# Substitutions in a nanobody designed against bacterial cytochrome c

The target is a bacterial cytochrome c.

Target sequence: MQRRTRAMTRTSGFIRSAAVAAAGLWLVSSAAPTAHAQDAKQLYEKNCNSCHGPSGKGDGPASKILKPAPADFAVVFKGMADADIAKIIKEGGKAVGKSPTMPGYGSKLTDDQIKGIVEYAKGLPPK

Starting nanobody, numbered sequentially along the chain: DVQLQASGGGSVQAGGSLRLSCVASQNITDFNVYGWYRQVPGSQRERVALIINDHTYYAGSVEGRFTISRDNAKNSIYLQMNNLKPEDSAVYYCRAVNDDDYWGQGTQVTVSS

In silico complex, binder last:
């Protein structure tokens, strides 16, 4: 007897909706990637700001005493690949033939954190 | 106003050690840069050692012999000077930098041969 309530079995779209609701579990894990953007700003402020300044102009407090002056990102990032910038952050200025007062962060920061800092720092110059 | 008070200088034989201290009148975590400088009469002050955030930097002439450190609980910055040489004789000044630039009065170090 097809009880006509079988029409409710055609609401199997709700069952498919329940499968979509189960997929919602993976959507919760999607929120984790945005933490990298906030970590990058905080890591920049902690590690880079004292030299490069909040806008990457090389005008942080340490610029009063460093010779040569800290880099201005608007000048030095022209023509640099992200990987080259990441290498400087990871290995330090001395290792790449630049200022020995630019420290390497490879023992302190992960490659993902360094990548986040590169993206953050490249956004600081005008345009 | 911020005051930096340097002490710990004195006379020592070559090969000896001294430890300089610099006490700040405010919380030293308020500064981005800390340093020790030295001056021989008739010369400009020269950088000896720096702390920028958590990183230390040394003049080549003192690297491996001098150690700069910070003690936040004592509001103090130190310079441990080992294997001292006559050319290390100078007045030593501490420095702290944030938006402003502060210097200590200096403490004399004299190394005899």
């Amino acid at each position: 007897m097809q009880r006509r309530t079988r029409a409710m079995t055609r609401t199997s779209g709700f069952i498919r909706s329940a499968a979509v609701a189960a997929a919602g579990l993976w959507l919760v894990s999607s929120a984790a990637p945005t933490a990298h953007a906030q970590d990058a700003k905080q890591l920049y402020e902690k590690n880079c700001n004292s030299c490069h300044g909040p806008s990457g102009k090389g005008d942080g407090p340490a610029s009063k005493i460093l010779k040569p002056a800290p880099a201005d990102f608007a000048v030095v990032f022209k023509g640099m690949a992200d990987a080259d910038i990441a290498k400087i952050i990871k290995e330090g200025g001395k290792a790449v033939g630049k200022s020995p007062t630019m420290p390497g962060y490879g023992s302190k920061l992960t490659d993902d954190q360094i990548k986040g800092i590169v993206e953050y720092a490249k956004g600081l110059p005008p345009k | 106003d911020v005051q930096l008070q340097a002490s710990g200088g004195g006379s020592v034989q070559a090969g000896g050690s001294l430890r300089l201290s610099c006490v700040a009148s405010q919380n030293i975590t308020d500064f981005n840069v800390y340093g020790w400088y030295r001056q021989v009469p008739g010369s400009q002050r020269e950088r000896v050692a720096l702390i920028i955030n958590d990183h230390t930097y040394y003049a080549g002439s003192v690297e491996g012999r001098f150690t700069i450190s910070r003690d936040n609980a004592k509001n103090s910055i130190y310079l441990q000077m080992n294997n001292l040489k006559p050319e290390d004789s100078a007045v030593y000044y501490c420095r702290a930098v944030n938006d402003d630039d502060y210097w200590g009065q200096g403490t004399q170090v004299t190394v005899s041969s």

Every structure and every effect on binding described here is predicted by computation rather than measured.

(1) The substitution N98→S, in CDR3, scores about level with the starting design, which remains the incumbent. Residue 98 hydrogen-bonds to target K64 through its own backbone, so serine can keep the bond despite its shorter side chain. Binder V33 also picks up a contact with target P61, to no evident advantage.

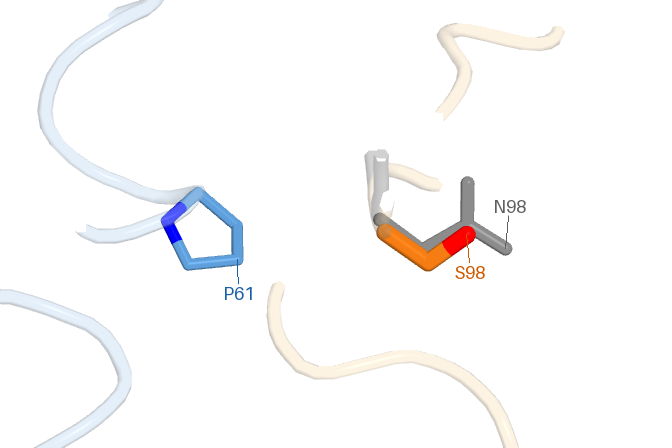
N98→S beside target P61, with the old side chain in gray, the new one in orange and the target in blue. Throughout, dashed lines are the polar contacts of just the one model drawn; the text counts only contacts that most of the models share.

(2) A variant combining N53→F and Y57→N in CDR2 with D99→W and D100→L in CDR3 ranks far lower than the incumbent. In the incumbent, N53 hydrogen-bonds to target S50, Y57 to the backbone of target T101, and the backbone of D99 to target K64, which D100 only grazes. The variant cannot be placed reliably on the target. Exchanging three polar side chains for bulky hydrophobic ones may be responsible, but no single substitution is isolated.

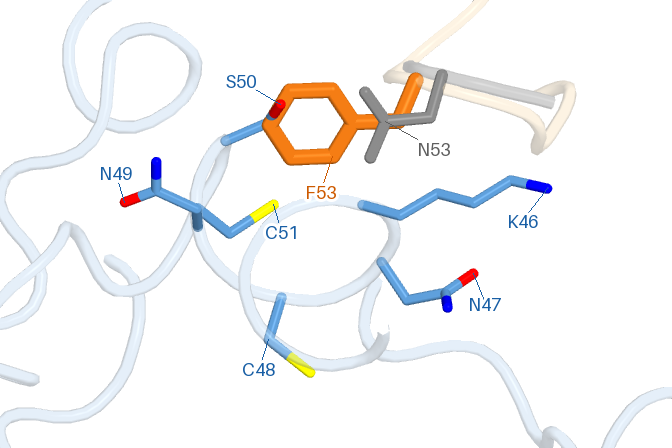
N53→F, overlaid on the incumbent's pose, with target residues K46 through C51.

(3) L50→F, in CDR2, scores above the incumbent and is carried forward. Leucine lies against target I65 alone, whereas phenylalanine reaches both I65 and L66. The larger ring probably covers this hydrophobic pair more completely. Contacts also form elsewhere, between binder I52 and target C51 and between binder V97 and target K64.

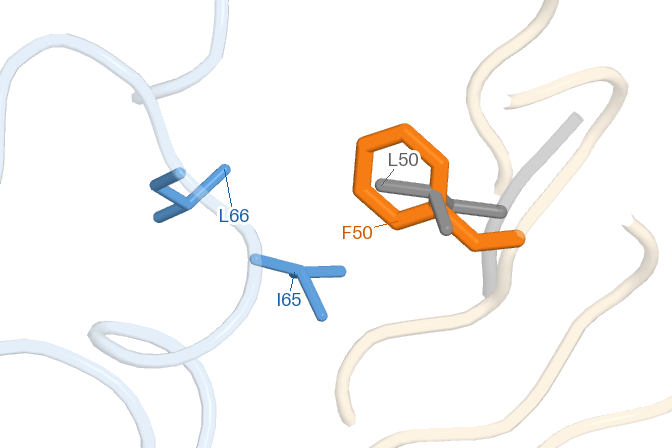
L50→F with target I65 and L66.

(4) With F50 in place, N98→S leaves the ranking essentially unchanged and is not kept. Asparagine and serine both make only glancing contact with target P61 and K64, so there appears to be little here to gain or lose.

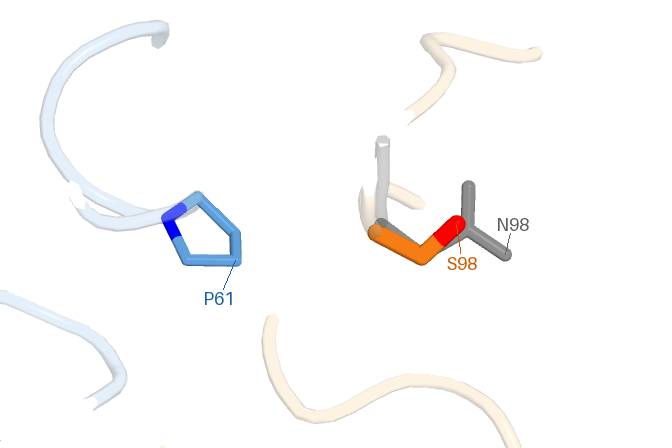
N98→S near target P61.

(5) The combination of N32→Y in CDR1, F50→Q in CDR2, and N98→Y and D99→W in CDR3 scores far below the incumbent. Beforehand, N32 rests on target P61, F50 covers target I65 and L66, N98 sits at the margin, and the backbone of D99 bonds to target K64. Afterward, no dependable binding arrangement is predicted. Polar glutamine is a poor match for the hydrophobic pair, and three new aromatic side chains may crowd the interface, although these effects cannot be separated.

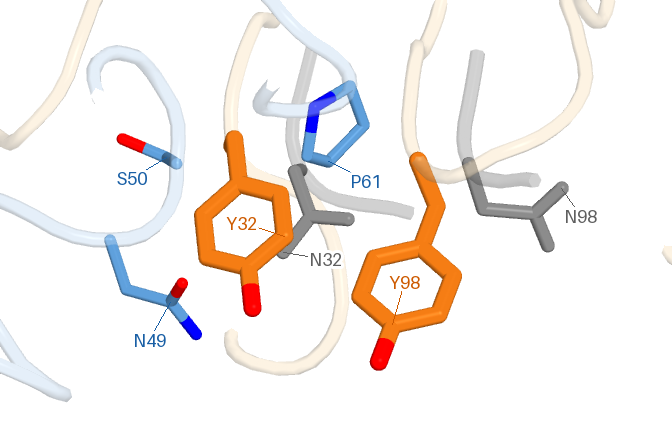
N32→Y and N98→Y with target N49, S50 and P61.

(6) H55→N, in CDR2, ranks alongside the incumbent, and histidine stays. Both side chains lie against target P103, which suggests that this contact does not require the imidazole ring.

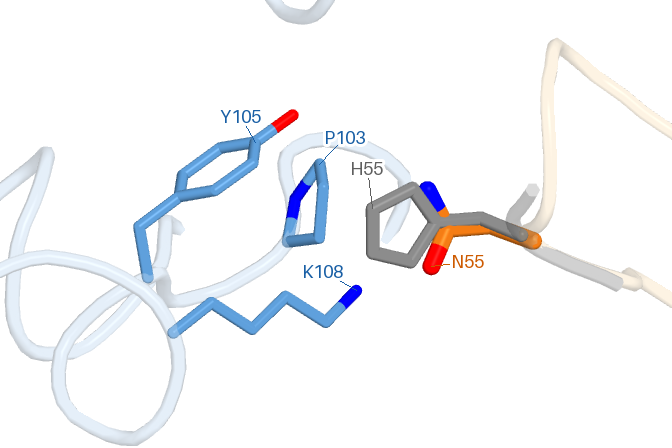
H55→N with target P103, Y105 and K108.

(7) Together, T29→S in CDR1, H55→N and Y57→H in CDR2, and V97→A in CDR3 rank far lower. In the incumbent, T29 has no persistent partner, H55 meets target P103, Y57 bonds to target T101, and V97 lies against target P61 and K64. The variant's position on the target is uncertain. Since H55→N is neutral alone, the cause probably lies in the other substitutions or their combination. One candidate is the nonpolar surface lost when valine shrinks to alanine.

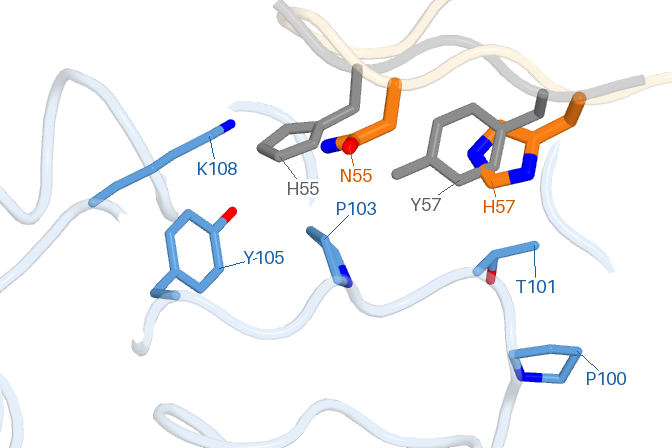
Y57→H and H55→N with target P100, T101, P103, Y105 and K108.

(8) R95→S, at the base of CDR3, scores far below the incumbent. Arginine lies against target I65, while serine makes no lasting contact with the target. Binder I52 also loses target C51 and binder V97 loses target K64, and a new hydrogen bond from binder N32 to target S50 does not compensate. The long arginine side chain plausibly helps both to enclose I65 and to keep the neighboring loops seated.

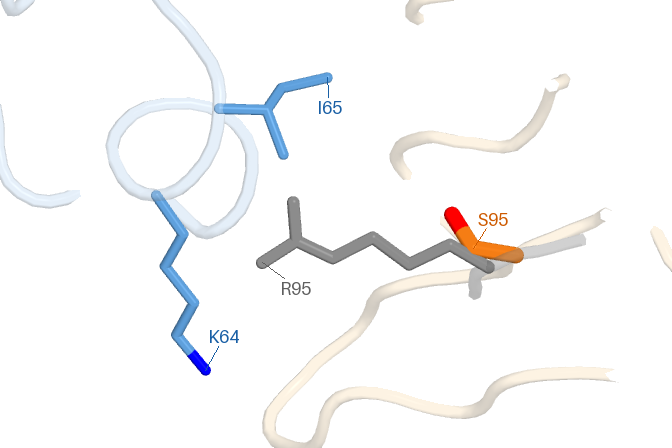
R95→S with target K64 and I65.

(9) A variant carrying N32→D in CDR1 and I52→R, N53→H and D54→E in CDR2 ranks far lower. The incumbent's I52 nestles among target C51, A62 and L66, its N53 bonds to target S50, and its N32 touches target P61, while D54 has no consistent partner. The variant yields no trustworthy model of the complex. A long, charged arginine in the nonpolar site of I52 is a likely cause, though it is not tested alone.

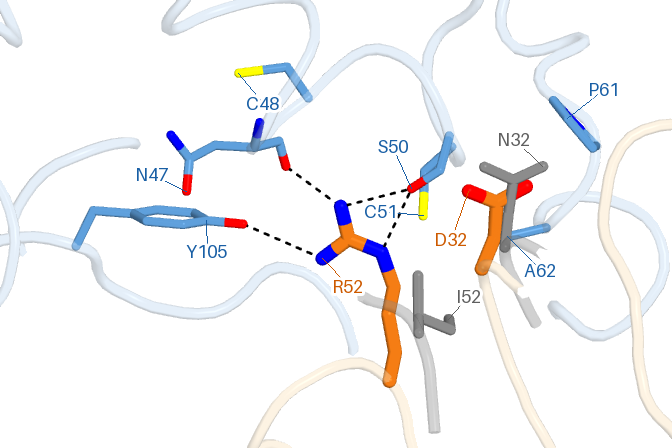
I52→R and N32→D with target residues including S50, C51, P61 and A62.

(10) Y57→F, in CDR2, scores below the incumbent and is discarded. The ring still lies against target T101, but without the hydroxyl it cannot hydrogen-bond to that residue's backbone. Binder N32 gains a bond to target S50, which does not offset the decline. The result suggests that a polar group on this ring is useful.

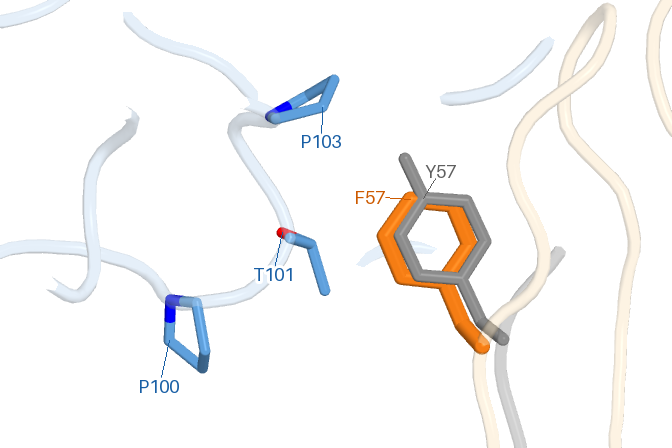
Y57→F with target P100, T101 and P103.

(11) T29→S, in CDR1, ranks higher, and this variant becomes the incumbent. Neither threonine nor serine is in sustained contact with the target. Elsewhere, binder D101 comes to rest against target K64, and binder N32 loses its contact with target P61. Removing a methyl group may let the loops settle differently, but the contacts do not clearly explain the gain.

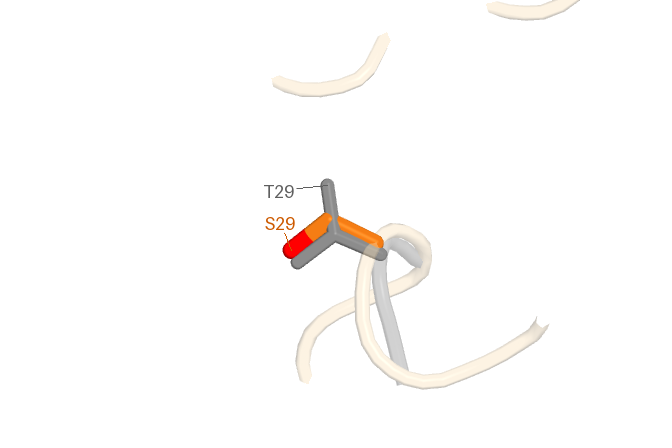
T29→S, with no target residue near enough to be drawn.

(12) On the S29 background, N98→S scores about the same as the incumbent and is not retained. Either residue merely brushes target P61 and K64. The contact between binder D101 and target K64 disappears without evident cost, which argues against its being the main source of the preceding gain.

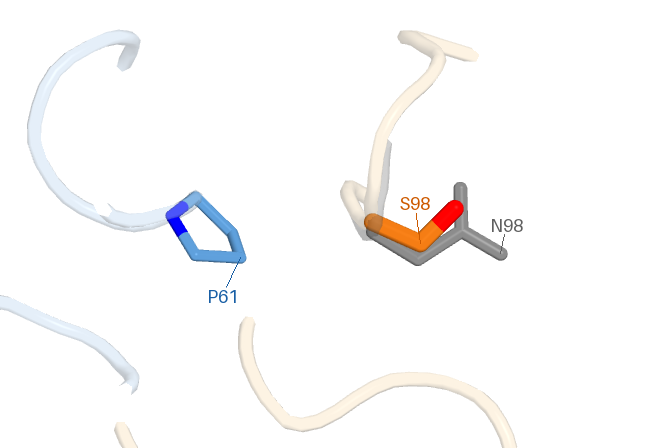
N98→S shown with target P61.

(13) The set F31→I and Y34→M in CDR1, Y57→H in CDR2 and N98→S in CDR3 scores above the incumbent, and all four are carried forward. Residues 31 and 34 have no regular contact with the target before or after, and residue 98 stays at the fringe of target P61 and K64. H57 still lies against target T101 but lacks tyrosine's hydrogen bond to its backbone, so that bond is dispensable in this setting. Histidine's polar ring may suit the site better than phenylalanine does, or changes within CDR1 may outweigh a loss at 57. The contacts do not account for the improvement, and no one substitution can be credited.

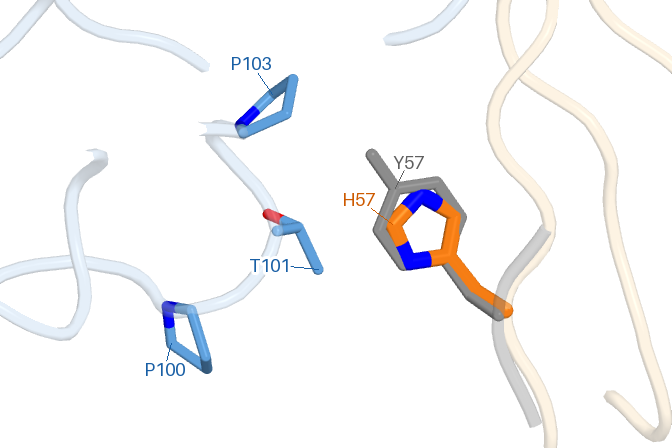
Y57→H with target P100, T101 and P103.

(14) Combining I52→L and N53→G in CDR2 with S98→Q and D101→Y in CDR3 gives a variant that ranks far lower. In the incumbent, I52 contacts target C51, A62, I65 and L66, and N53 hydrogen-bonds to target S50 and the backbone of K46 and N47. Binder S98 is peripheral, and D101 leans on target K64. The variant has no well-defined placement. Glycine removes the amide at 53 and leucine alters the branching at 52, so disruption of CDR2 is a reasonable inference, though the CDR3 substitutions may contribute.

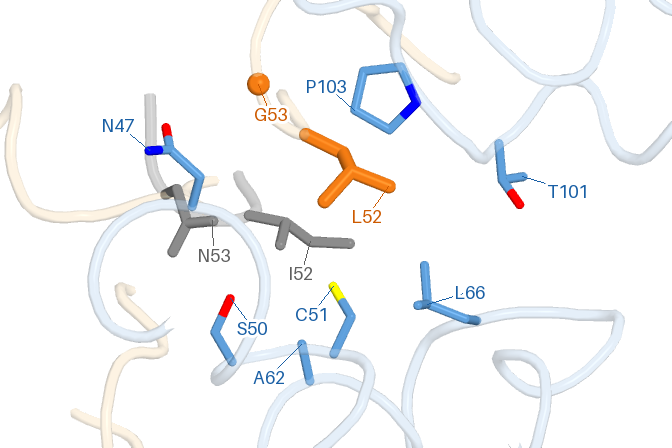
I52→L and N53→G with target residues including N47, S50, C51, A62 and L66.

(15) N32→S in CDR1, together with R95→N, S98→A and D99→E in CDR3, scores far below the incumbent. S32 turns a marginal contact with target S50 into a hydrogen bond, A98 gains a backbone bond to target K64, and E99 preserves the one made by D99. However, N95 does not maintain arginine's contact with target I65, and binder I52 loses I65 as well. As in variant 8, shortening residue 95 accompanies a large decline, which suggests that added hydrogen bonds do not replace the packing around I65.

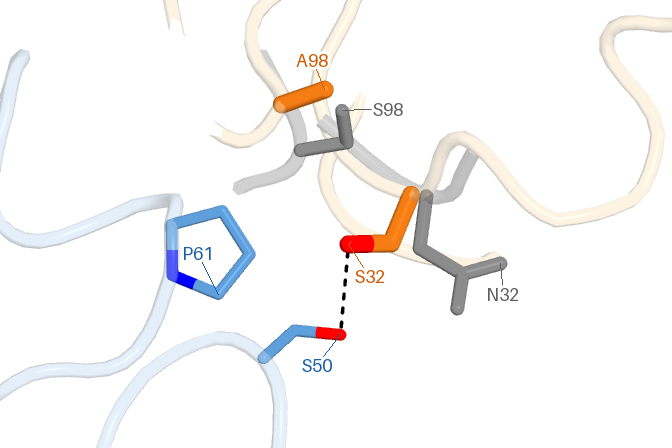
S98→A and N32→S with target S50 and P61.

(16) D99→E alone, in CDR3, ranks about even with the incumbent, so aspartate remains. The backbone hydrogen bond to target K64 fades to a slight contact, implying that it contributes little. The longer acidic side chain is also unlikely by itself to explain the decline in variant 15.

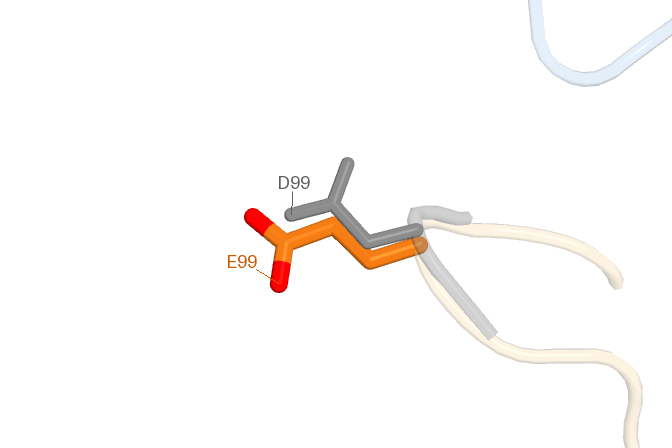
D99→E, with no target residue close enough to appear.

(17) D100→N, in CDR3, scores on a par with the incumbent and is not adopted. Aspartate only skims target K64, and asparagine has no stable contact. Removing the negative charge has no evident cost, so any attraction to the lysine seems minor.

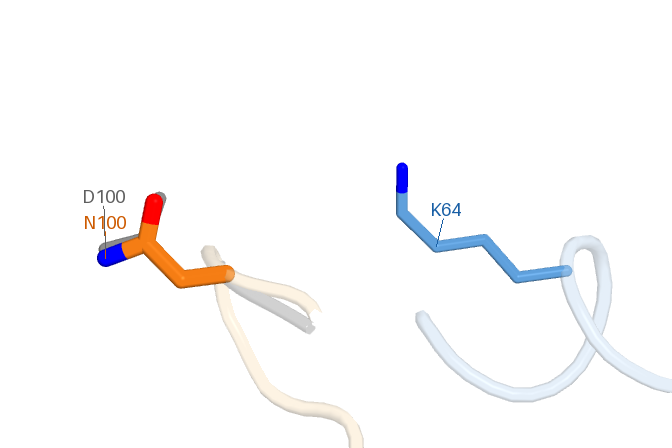
D100→N with target K64.

(18) N53→Y, in CDR2, ranks far lower than the incumbent. Asparagine hydrogen-bonds to target S50 and the backbone of K46 and N47, whereas with tyrosine the nanobody has no reliable predicted position. The large ring probably neither fits against this helical stretch nor reproduces the amide's bonds. This single substitution strengthens the inference that replacing N53 contributes to the declines in variants 2, 9 and 14.

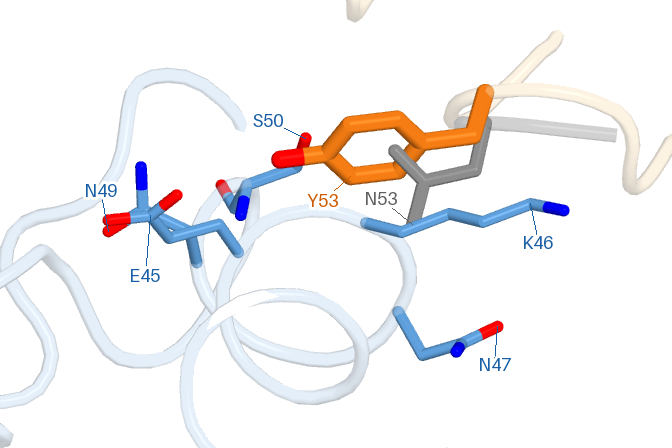
N53→Y, overlaid on the incumbent's pose, with target E45, K46, N47, N49 and S50.

The best design overall is variant 13, which differs from the start by T29→S, F31→I, Y34→M, L50→F, Y57→H and N98→S. It ranks far higher than the starting design, and its interface is predicted with confidence.

Final sequence: DVQLQASGGGSVQAGGSLRLSCVASQNISDINVMGWYRQVPGSQRERVAFIINDHTHYAGSVEGRFTISRDNAKNSIYLQMNNLKPEDSAVYYCRAVSDDDYWGQGTQVTVSS

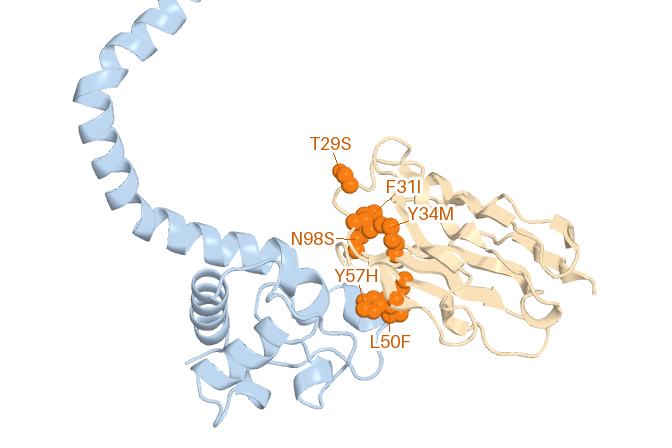
The final complex, with the target in pale blue, the binder in pale orange and the side chains that differ from the start as orange spheres.

The predictions favor a binder that encloses the target's nonpolar surface at P61, A62, I65 and L66. On the binder, this means an aromatic ring at 50, where phenylalanine outranks leucine, and the long arginine side chain at 95. The branched hydrophobic residues V33, I52 and V97 complete the cover, and framework R47 hydrogen-bonds to the backbone of target I65, although none of these is varied alone. Binder N53 provides a second anchor, its small amide bonding to target K46, N47 and S50. At binder position 57, facing target T101, the favored designs carry a ring with a polar group, either tyrosine or histidine.

Binder positions 55, 98, 99 and 100 tolerate conservative changes, and serine is favored over threonine at 29 despite lying outside the contact surface. The predictions disfavor shortening R95, putting a bulky ring at 53 and stripping the hydroxyl from Y57. With less certainty, because these changes occur only in combinations, they also disfavor polar or charged side chains at binder positions 50 and 52.